# Minibinder mutations against a Klosneuvirinae acetyltransferase

The target was a GNAT family acetyltransferase from unclassified Klosneuvirinae.

Target sequence: MYNISKLRKWDYTRGYLQLLNQLDEPNNNRTHVISYEKFRRQYNKLTSNIFVMRDKNKVIASGSIFIEKKFTHNLGSVGHIEDIVVDKNYRKEGLGKQILDKLINYAKGNGCYEVVSNCTEKNIRFYKKCRFIRKETKMVYKIKD

Starting binder: MSALEEFLREIREELEEMREEVRRQAERPEGREDGATPSPEDVRAFERIVEEAERAVERERRR

Co-folded model of the target and the binder:
Amino acid sequence: MYNISKLRKWDYTRGYLQLLNQLDEPNNNRTHVISYEKFRRQYNKLTSNIFVMRDKNKVIASGSIFIEKKFTHNLGSVGHIEDIVVDKNYRKEGLGKQILDKLINYAKGNGCYEVVSNCTEKNIRFYKKCRFIRKETKMVYKIKD
Amino acid sequence: MSALEEFLREIREELEEMREEVRRQAERPEGREDGATPSPEDVRAFERIVEEAERAVERERRR
Repeated sequence: MYNISKLRKWDYTRGYLQLLNQLDEPNNNRTHVISYEKFRRQYNKLTSNIFVMRDKNKVIASGSIFIEKKFTHNLGSVGHIEDIVVDKNYRKEGLGKQILDKLINYAKGNGCYEVVSNCTEKNIRFYKKCRFIRKETKMVYKIKD
Repeated sequence: MSALEEFLREIREELEEMREEVRRQAERPEGREDGATPSPEDVRAFERIVEEAERAVERERRR
């Protein structure tokens, strides 16, 4: 079993960014190597919570959650899940569900009344198996082409 | 101090923190297999990052 813990700066040398390149094919526009300087700068600005699984010195799975604090729902909070990815050589072990469960528990501990995720149609079955229900439609206004 | 020199100073501090954490872990019998803490291998990789930044600062100072 692999422990799940927050992303650390030294995960940069453990293949974290390379794992992210395995996200959906539309995201394969990541064609450049990001320097440690740029990675570090973004890491220090993160408002999301990124959790990873490691097999020794290799990051093999990752997921992110942002906690939105609101005035509605009696000052409620909503957890927004993004960027769940499992290394292609580690699929078939249920690691995606394990990451998702960790993020849901994190949201519960932060007072969230629900957790949401925007997924492609290919991933709807995965989320339904994890007891998510399909609601509302995402609308996008593009700022940049 | 240039932005690159400040970056170098900061990552040197990070390297020293990593070295201390590795030292503290070596004083414990076990409990380091989860990978959430730095390893000696991580320290060596980070040392190379710092060395690269040192060379970049040197090039900047010559111009």

All structures and changes in binding described here came from computation, not experiment.

## The two helices and their target contacts

The first mutant combined Phe7→Asp, Glu14→Ile, Ala36→Asn and Ile49→Val, and was a far poorer predicted binder than the starting design, which remained the baseline. It had no reliable docked position. In the baseline's first helix, Phe7 lay against target Tyr36, Glu37 and Arg40, while Glu14 formed salt bridges with target Lys9 and Arg40 and a hydrogen bond with Tyr36. Losing the ring and that charge together probably hurt.

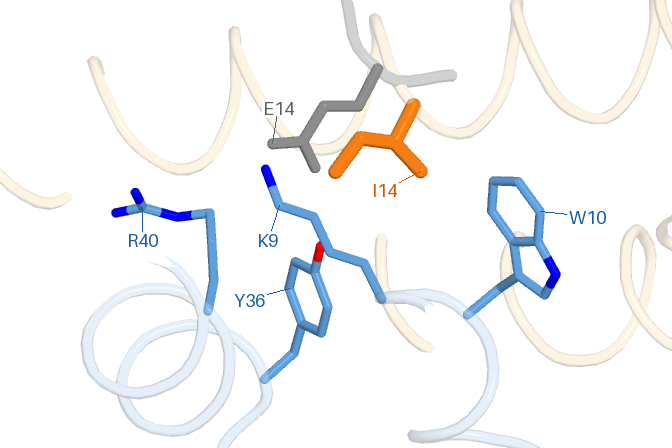
Glu14→Ile near target Lys9, Trp10, Tyr36 and Arg40, with the old side chain gray, the new one orange and target residues blue. Throughout, dashed lines are the polar contacts of just the one model drawn; only those that persist from model to model count as bonds in the text.

Met18→Lys with Phe46→Met gave a poorer predicted binder. Position 18, in the first helix, still touched target Trp10, and position 46, in the second, still touched target Tyr36. The contacts therefore left the decline unexplained, although a charged lysine and a flexible methionine may fit these aromatic surfaces less well.

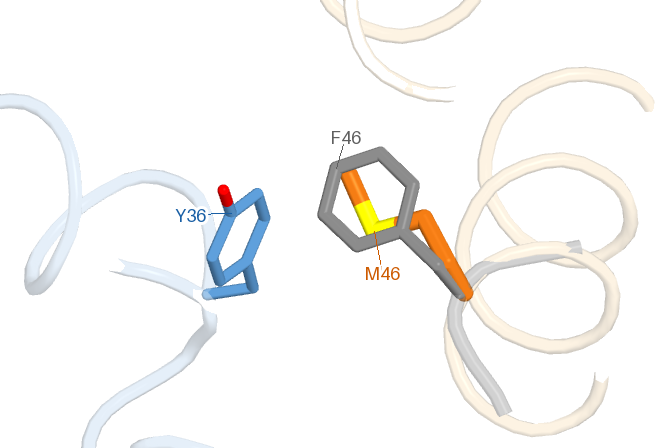
Phe46→Met beside target Tyr36.

Glu10→Gln, Ile11→Val, Glu14→Thr and Asp34→Ala together made a much poorer predicted binder, which could not be placed confidently. Both glutamates had paired with target Arg40, Ile11 had packed against target Tyr36, and loop residue Asp34 had touched target Asn3. Neutralizing the acids facing a basic patch was a plausible cause.

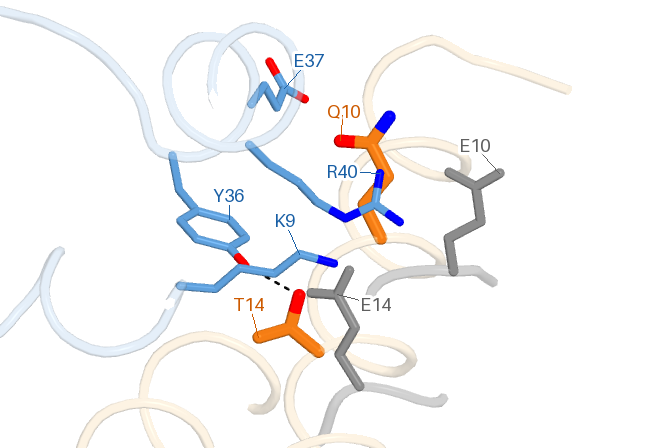
Glu14→Thr and Glu10→Gln near target Lys9, Tyr36, Glu37 and Arg40.

The mutant carrying Glu14→Asn, Asp42→Asn, Ala45→Phe and Phe46→Tyr was also a far poorer predicted binder. Its binding mode was uncertain. The asparagines could not replace the salt bridges of Glu14, or that of Asp42 with target Arg14. A bulky ring may also have crowded target Thr13, where Ala45 had rested.

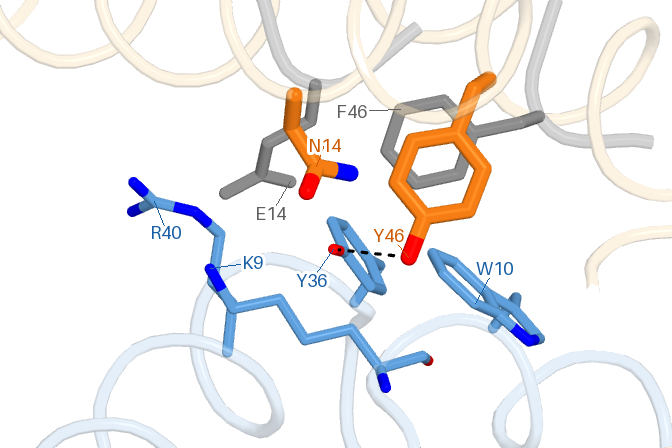
Glu14→Asn and Phe46→Tyr near target Lys9, Trp10, Tyr36 and Arg40.

Pairing Phe7→His with Asp34→Asn produced a poorer predicted binder. Asn34 kept the contact with target Asn3, but His7 reached only target Glu37, giving up Tyr36 and Arg40. This suggested that the smaller, more polar ring covered the patch less well.

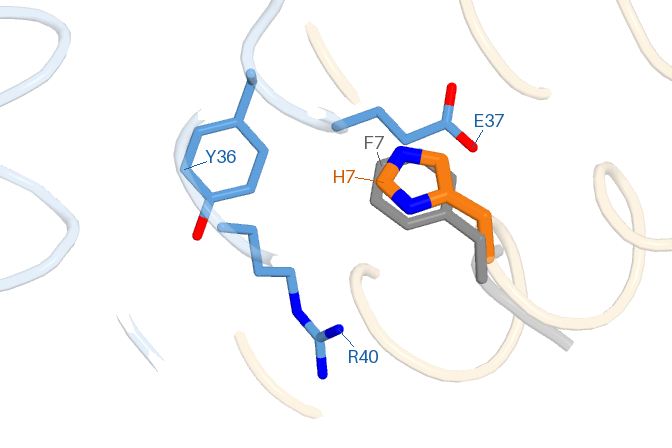
Phe7→His beside target Tyr36, Glu37 and Arg40.

With Glu14→Asp and Pro38→Tyr, the design was again a poorer predicted binder. Asp14 preserved the salt bridges and hydrogen bond, but the shorter side chain no longer packed against target Arg40. In the loop, Tyr38 kept proline's contact with target Trp10, touched Arg14 and hydrogen-bonded to Arg8. Binder Glu41, meanwhile, lost its hydrogen bond to target Asn57. Either the shorter acid or the loss of a rigid proline could have outweighed the new contacts.

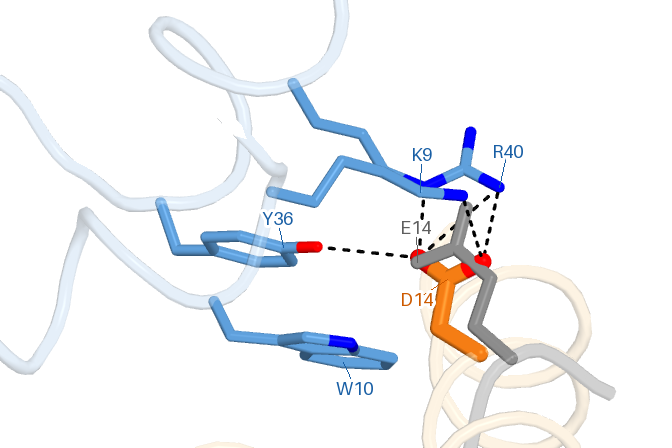
Glu14→Asp near target Lys9, Trp10, Tyr36 and Arg40.

## The connecting loop and the start of the second helix

A far poorer predicted binder came from Glu14→Ala, Gly35→Ala, Glu41→Ser and Ala45→Thr. No dependable complex emerged. The backbone of Gly35 had hydrogen-bonded to target Arg14 and Arg54, but Glu14's charge and Glu41's reach toward target Asn57 were removed too, so the result said little about the loop itself.

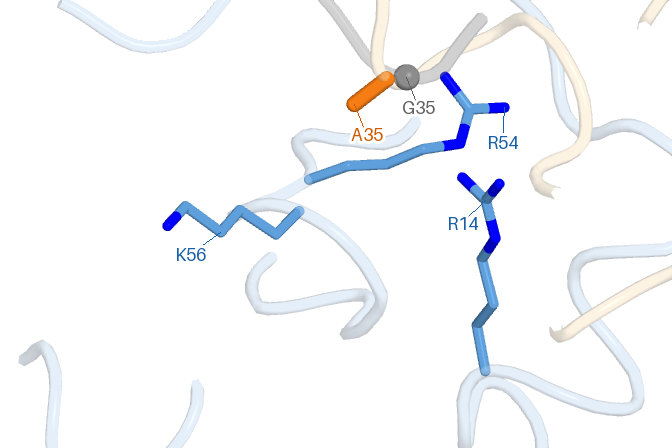
Gly35→Ala near target Arg14, Arg54 and Lys56.

Glu21→Met with Gly35→Pro yielded a better predicted binder and became the baseline. Glu21, in the first helix, had made no consistent contact, whereas Met21 packed onto target Trp10, a natural partner for a nonpolar side chain. Pro35 kept the backbone bond to target Arg14 and traded the one to Arg54 for packing. Binder Ala36 gained a backbone hydrogen bond to target Trp10, and binder Ser39 gained a hydrogen bond to target Asn57. Proline may have stiffened the loop in a useful shape, though the two mutations were never separated.

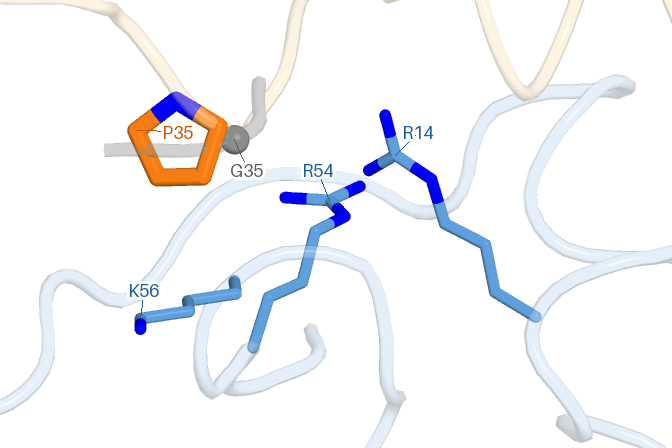
Gly35→Pro near target Arg14, Arg54 and Lys56.

Adding Thr37→Val, Glu41→Met, Asp42→Ser and Phe46→Asn made a much poorer predicted binder. Val37 retained the backbone bond to target Arg14, but Met41 only grazed target Asn57. Ser42 replaced the salt bridge to target Arg14 with hydrogen bonds to Arg14 and Asn57. Phe46 had spanned target Trp10, Thr13 and Tyr36, while Asn46 merely brushed the last two. Lost nonpolar packing and lost charge pairing probably both contributed.

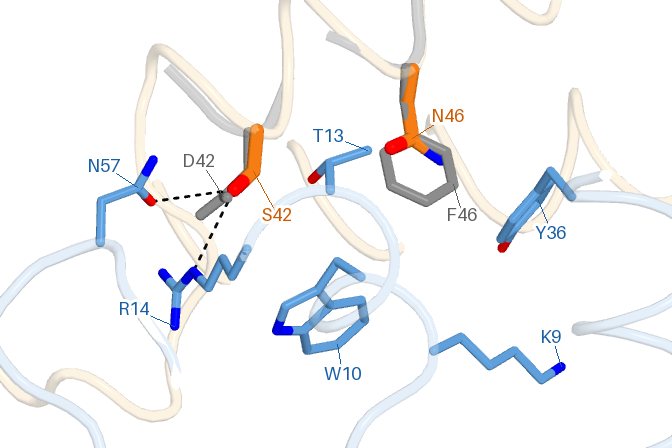
Asp42→Ser and Phe46→Asn near target Trp10, Thr13, Arg14 and Tyr36.

The Met18→Val, Asp42→Ser mutant was a poorer predicted binder. Val18 still touched target Trp10, while Ser42 hydrogen-bonded to target Thr13 instead of pairing with Arg14. Nearby contacts shifted: the backbone bond to target Arg14 passed from binder Thr37 to Ala36, Ser39 gained contacts with target Asn57 as Glu41 lost its bond there, and Phe46 left target Trp10. The acid at 42 may have helped hold this region in register.

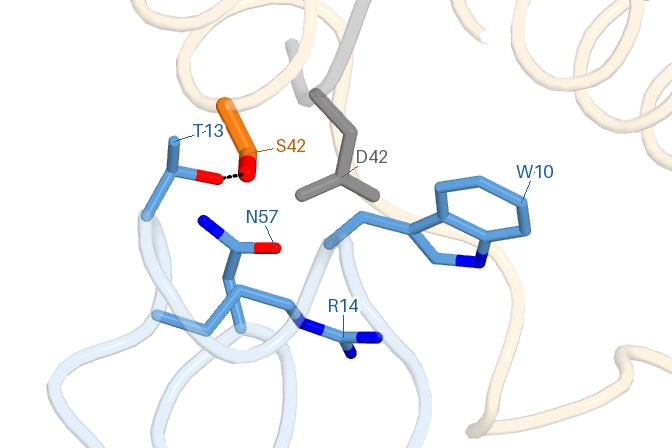
Asp42→Ser near target Trp10, Thr13, Arg14 and Asn57.

Ser39→Thr plus Glu41→Gln gave a comparable predicted binder, and the baseline stayed. Thr39 kept a hydroxyl and the hydrogen bond to target Asn57, while Gln41 packed against Asn57 instead of hydrogen-bonding to it. Glu41's bond appeared dispensable.

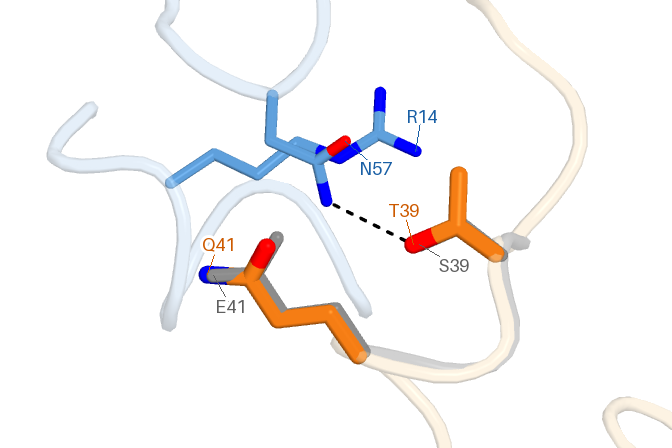
Ser39→Thr and Glu41→Gln near target Arg14 and Asn57.

## Around the target's charged side chains

Glu14→Gln, Glu41→Gln, Asp42→Lys and Ala45→Leu resulted in a far poorer predicted binder. The model found no convincing way to dock it. Gln41 had just been tolerated, which pointed to the other mutations: Gln14 lacked the charge for target Lys9 and Arg40, Lys42 would bring a positive charge toward target Arg14, and Leu45 added bulk by target Thr13.

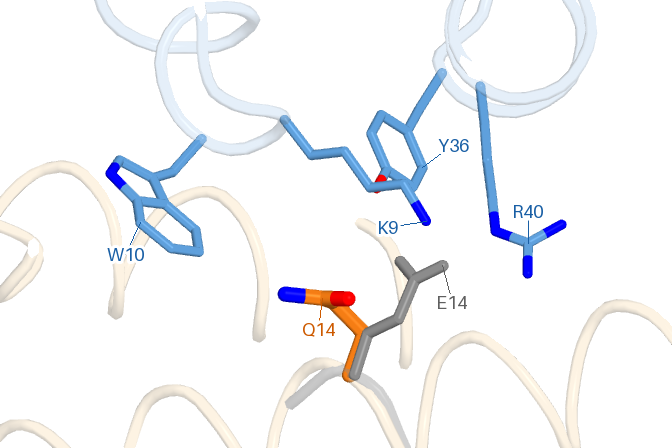
Glu14→Gln, with the mutant overlaid on the earlier design's pose, near target Lys9, Trp10, Tyr36 and Arg40.

Phe7→Tyr with Glu33→Lys was about as good a predicted binder as the baseline and was not kept. Tyr7 packed against target Tyr36 and Glu37 just as phenylalanine did in this baseline, consistent with a need for a six-membered aromatic ring. Loop position 33 made no lasting contact with either charge. Binder Glu41 lost its bond to target Asn57 without apparent cost.

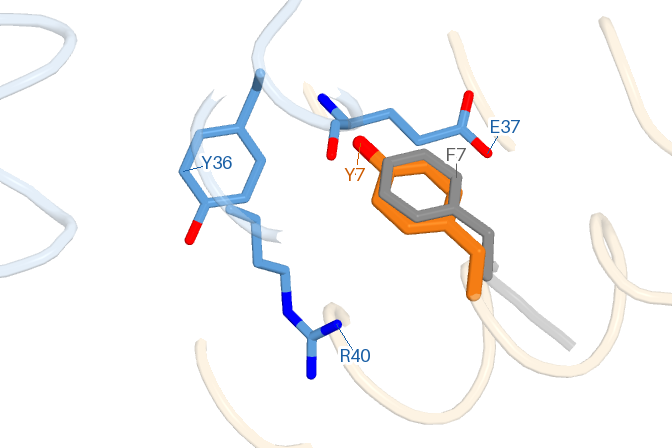
Phe7→Tyr beside target Tyr36, Glu37 and Arg40.

Ala36→Ser, Thr37→Leu, Ala56→Arg and Arg63→Gln made a better predicted binder, and all four were carried into the new baseline. Ser36 and Leu37 kept the backbone bonds to target Trp10 and Arg14, respectively, and position 63 stayed out of steady contact. In the second helix, the long, positive Arg56 formed a salt bridge with target Glu37, where alanine had made no regular contact. That was the most visible explanation, but no mutant isolated it.

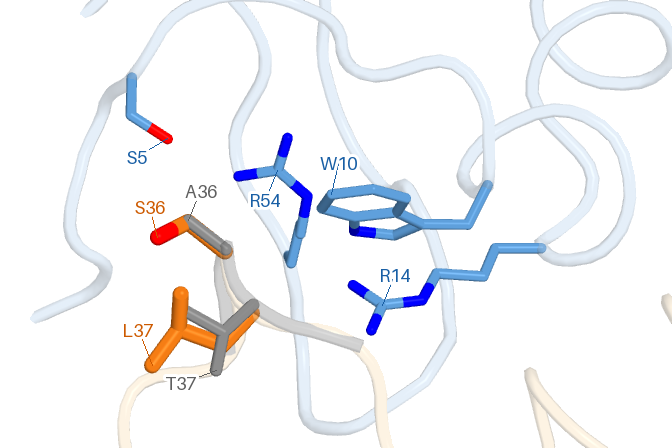
Ala36→Ser and Thr37→Leu near target Ser5, Trp10, Arg14 and Arg54.

Introducing Phe7→Lys and Leu37→Trp left a far poorer predicted binder. Trp37 preserved the backbone bond to target Arg14. Lys7 formed a salt bridge with target Glu37, but abandoned the ring's packing on Tyr36 and Arg40 and sat near the like-charged target Arg41. Binder Arg56 lost its own bridge to Glu37, and binder Asp42 lost a hydrogen bond to target Asn57. The lysine seemed to displace an existing charge pair while sacrificing aromatic contact.

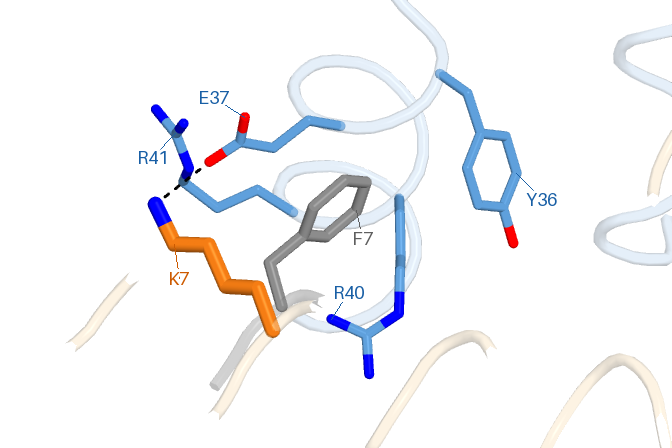
Phe7→Lys near target Tyr36, Glu37, Arg40 and Arg41.

The combination of Ile11→Met, Glu14→Gln, Ser36→Gln and Phe46→Ile was a much poorer predicted binder. Gln14 hydrogen-bonded to target Tyr36 and Arg40 but could not form salt bridges. Met11 and Ile46 both touched target Tyr36, yet Ile46 missed Trp10 and Thr13. Binder Phe7 slipped off target Tyr36 and Arg40, and binder Glu10 stopped packing on Arg40. Gln36 kept its backbone bond and added contact with target Arg8, and binder Asp42 gained a bond to target Thr13, but these apparently could not offset the loosening along both helices.

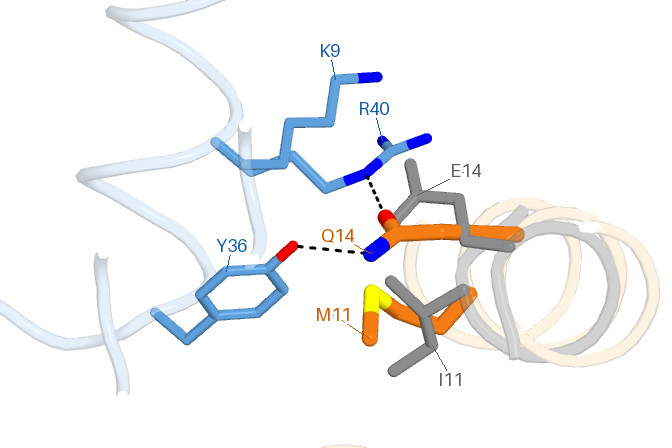
Glu14→Gln and Ile11→Met near target Lys9, Tyr36 and Arg40.

Ser39→Thr and Glu41→Gln, now applied to the newer baseline, again gave an essentially equivalent predicted binder and were not adopted. As before, Thr39 kept the hydrogen bond to target Asn57 and Gln41 exchanged its bond for packing.

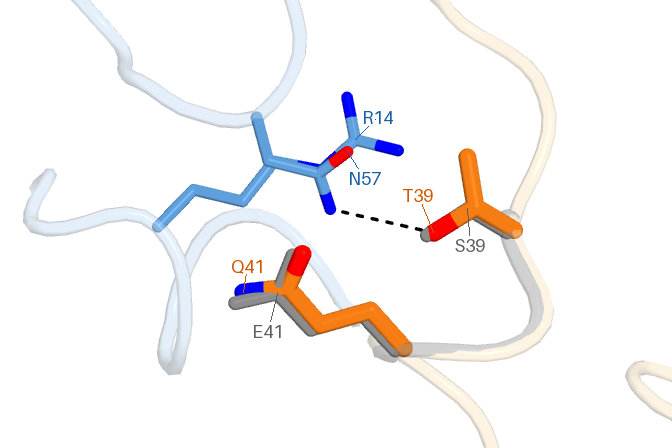
Ser39→Thr and Glu41→Gln beside target Arg14 and Asn57.

## The whole interface

The best design carried Glu21→Met, Gly35→Pro, Ala36→Ser, Thr37→Leu, Ala56→Arg and Arg63→Gln. It was a better predicted binder than the start, with a confidently modelled interface.

Final binder: MSALEEFLREIREELEEMREMVRRQAERPEGREDPSLPSPEDVRAFERIVEEAERRVERERRQ

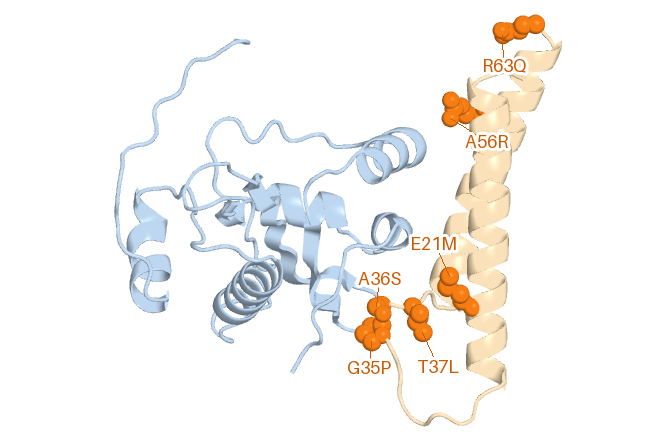
The final complex, with the target pale blue, the binder pale orange and side chains differing from the start shown as orange spheres.

Since mutations always came in groups, the preferences at individual positions remained inferences. The predictions favored nonpolar cover over target Trp10 and Tyr36: Phe or Tyr at binder position 7, Phe at 46, Ile at 11 and 49, and Met at 18 and 21. They also favored complementary charges, with binder Glu10 and Glu14 facing the target's Lys9 and Arg40 patch, binder Asp42 facing target Arg14, and binder Arg56 reaching target Glu37.

In the loop, the predictions favored prolines at 35 and 38, with positions 35 to 37 bonding to target Trp10 and Arg14 through the backbone. Binder positions 33, 39 and 41 tolerated some change. The mutations to avoid were those that accompanied poorer predicted binding: replacing Glu14 or Asp42, putting a charged or smaller polar residue at 7, replacing Phe46, or enlarging Ala45 beside target Thr13.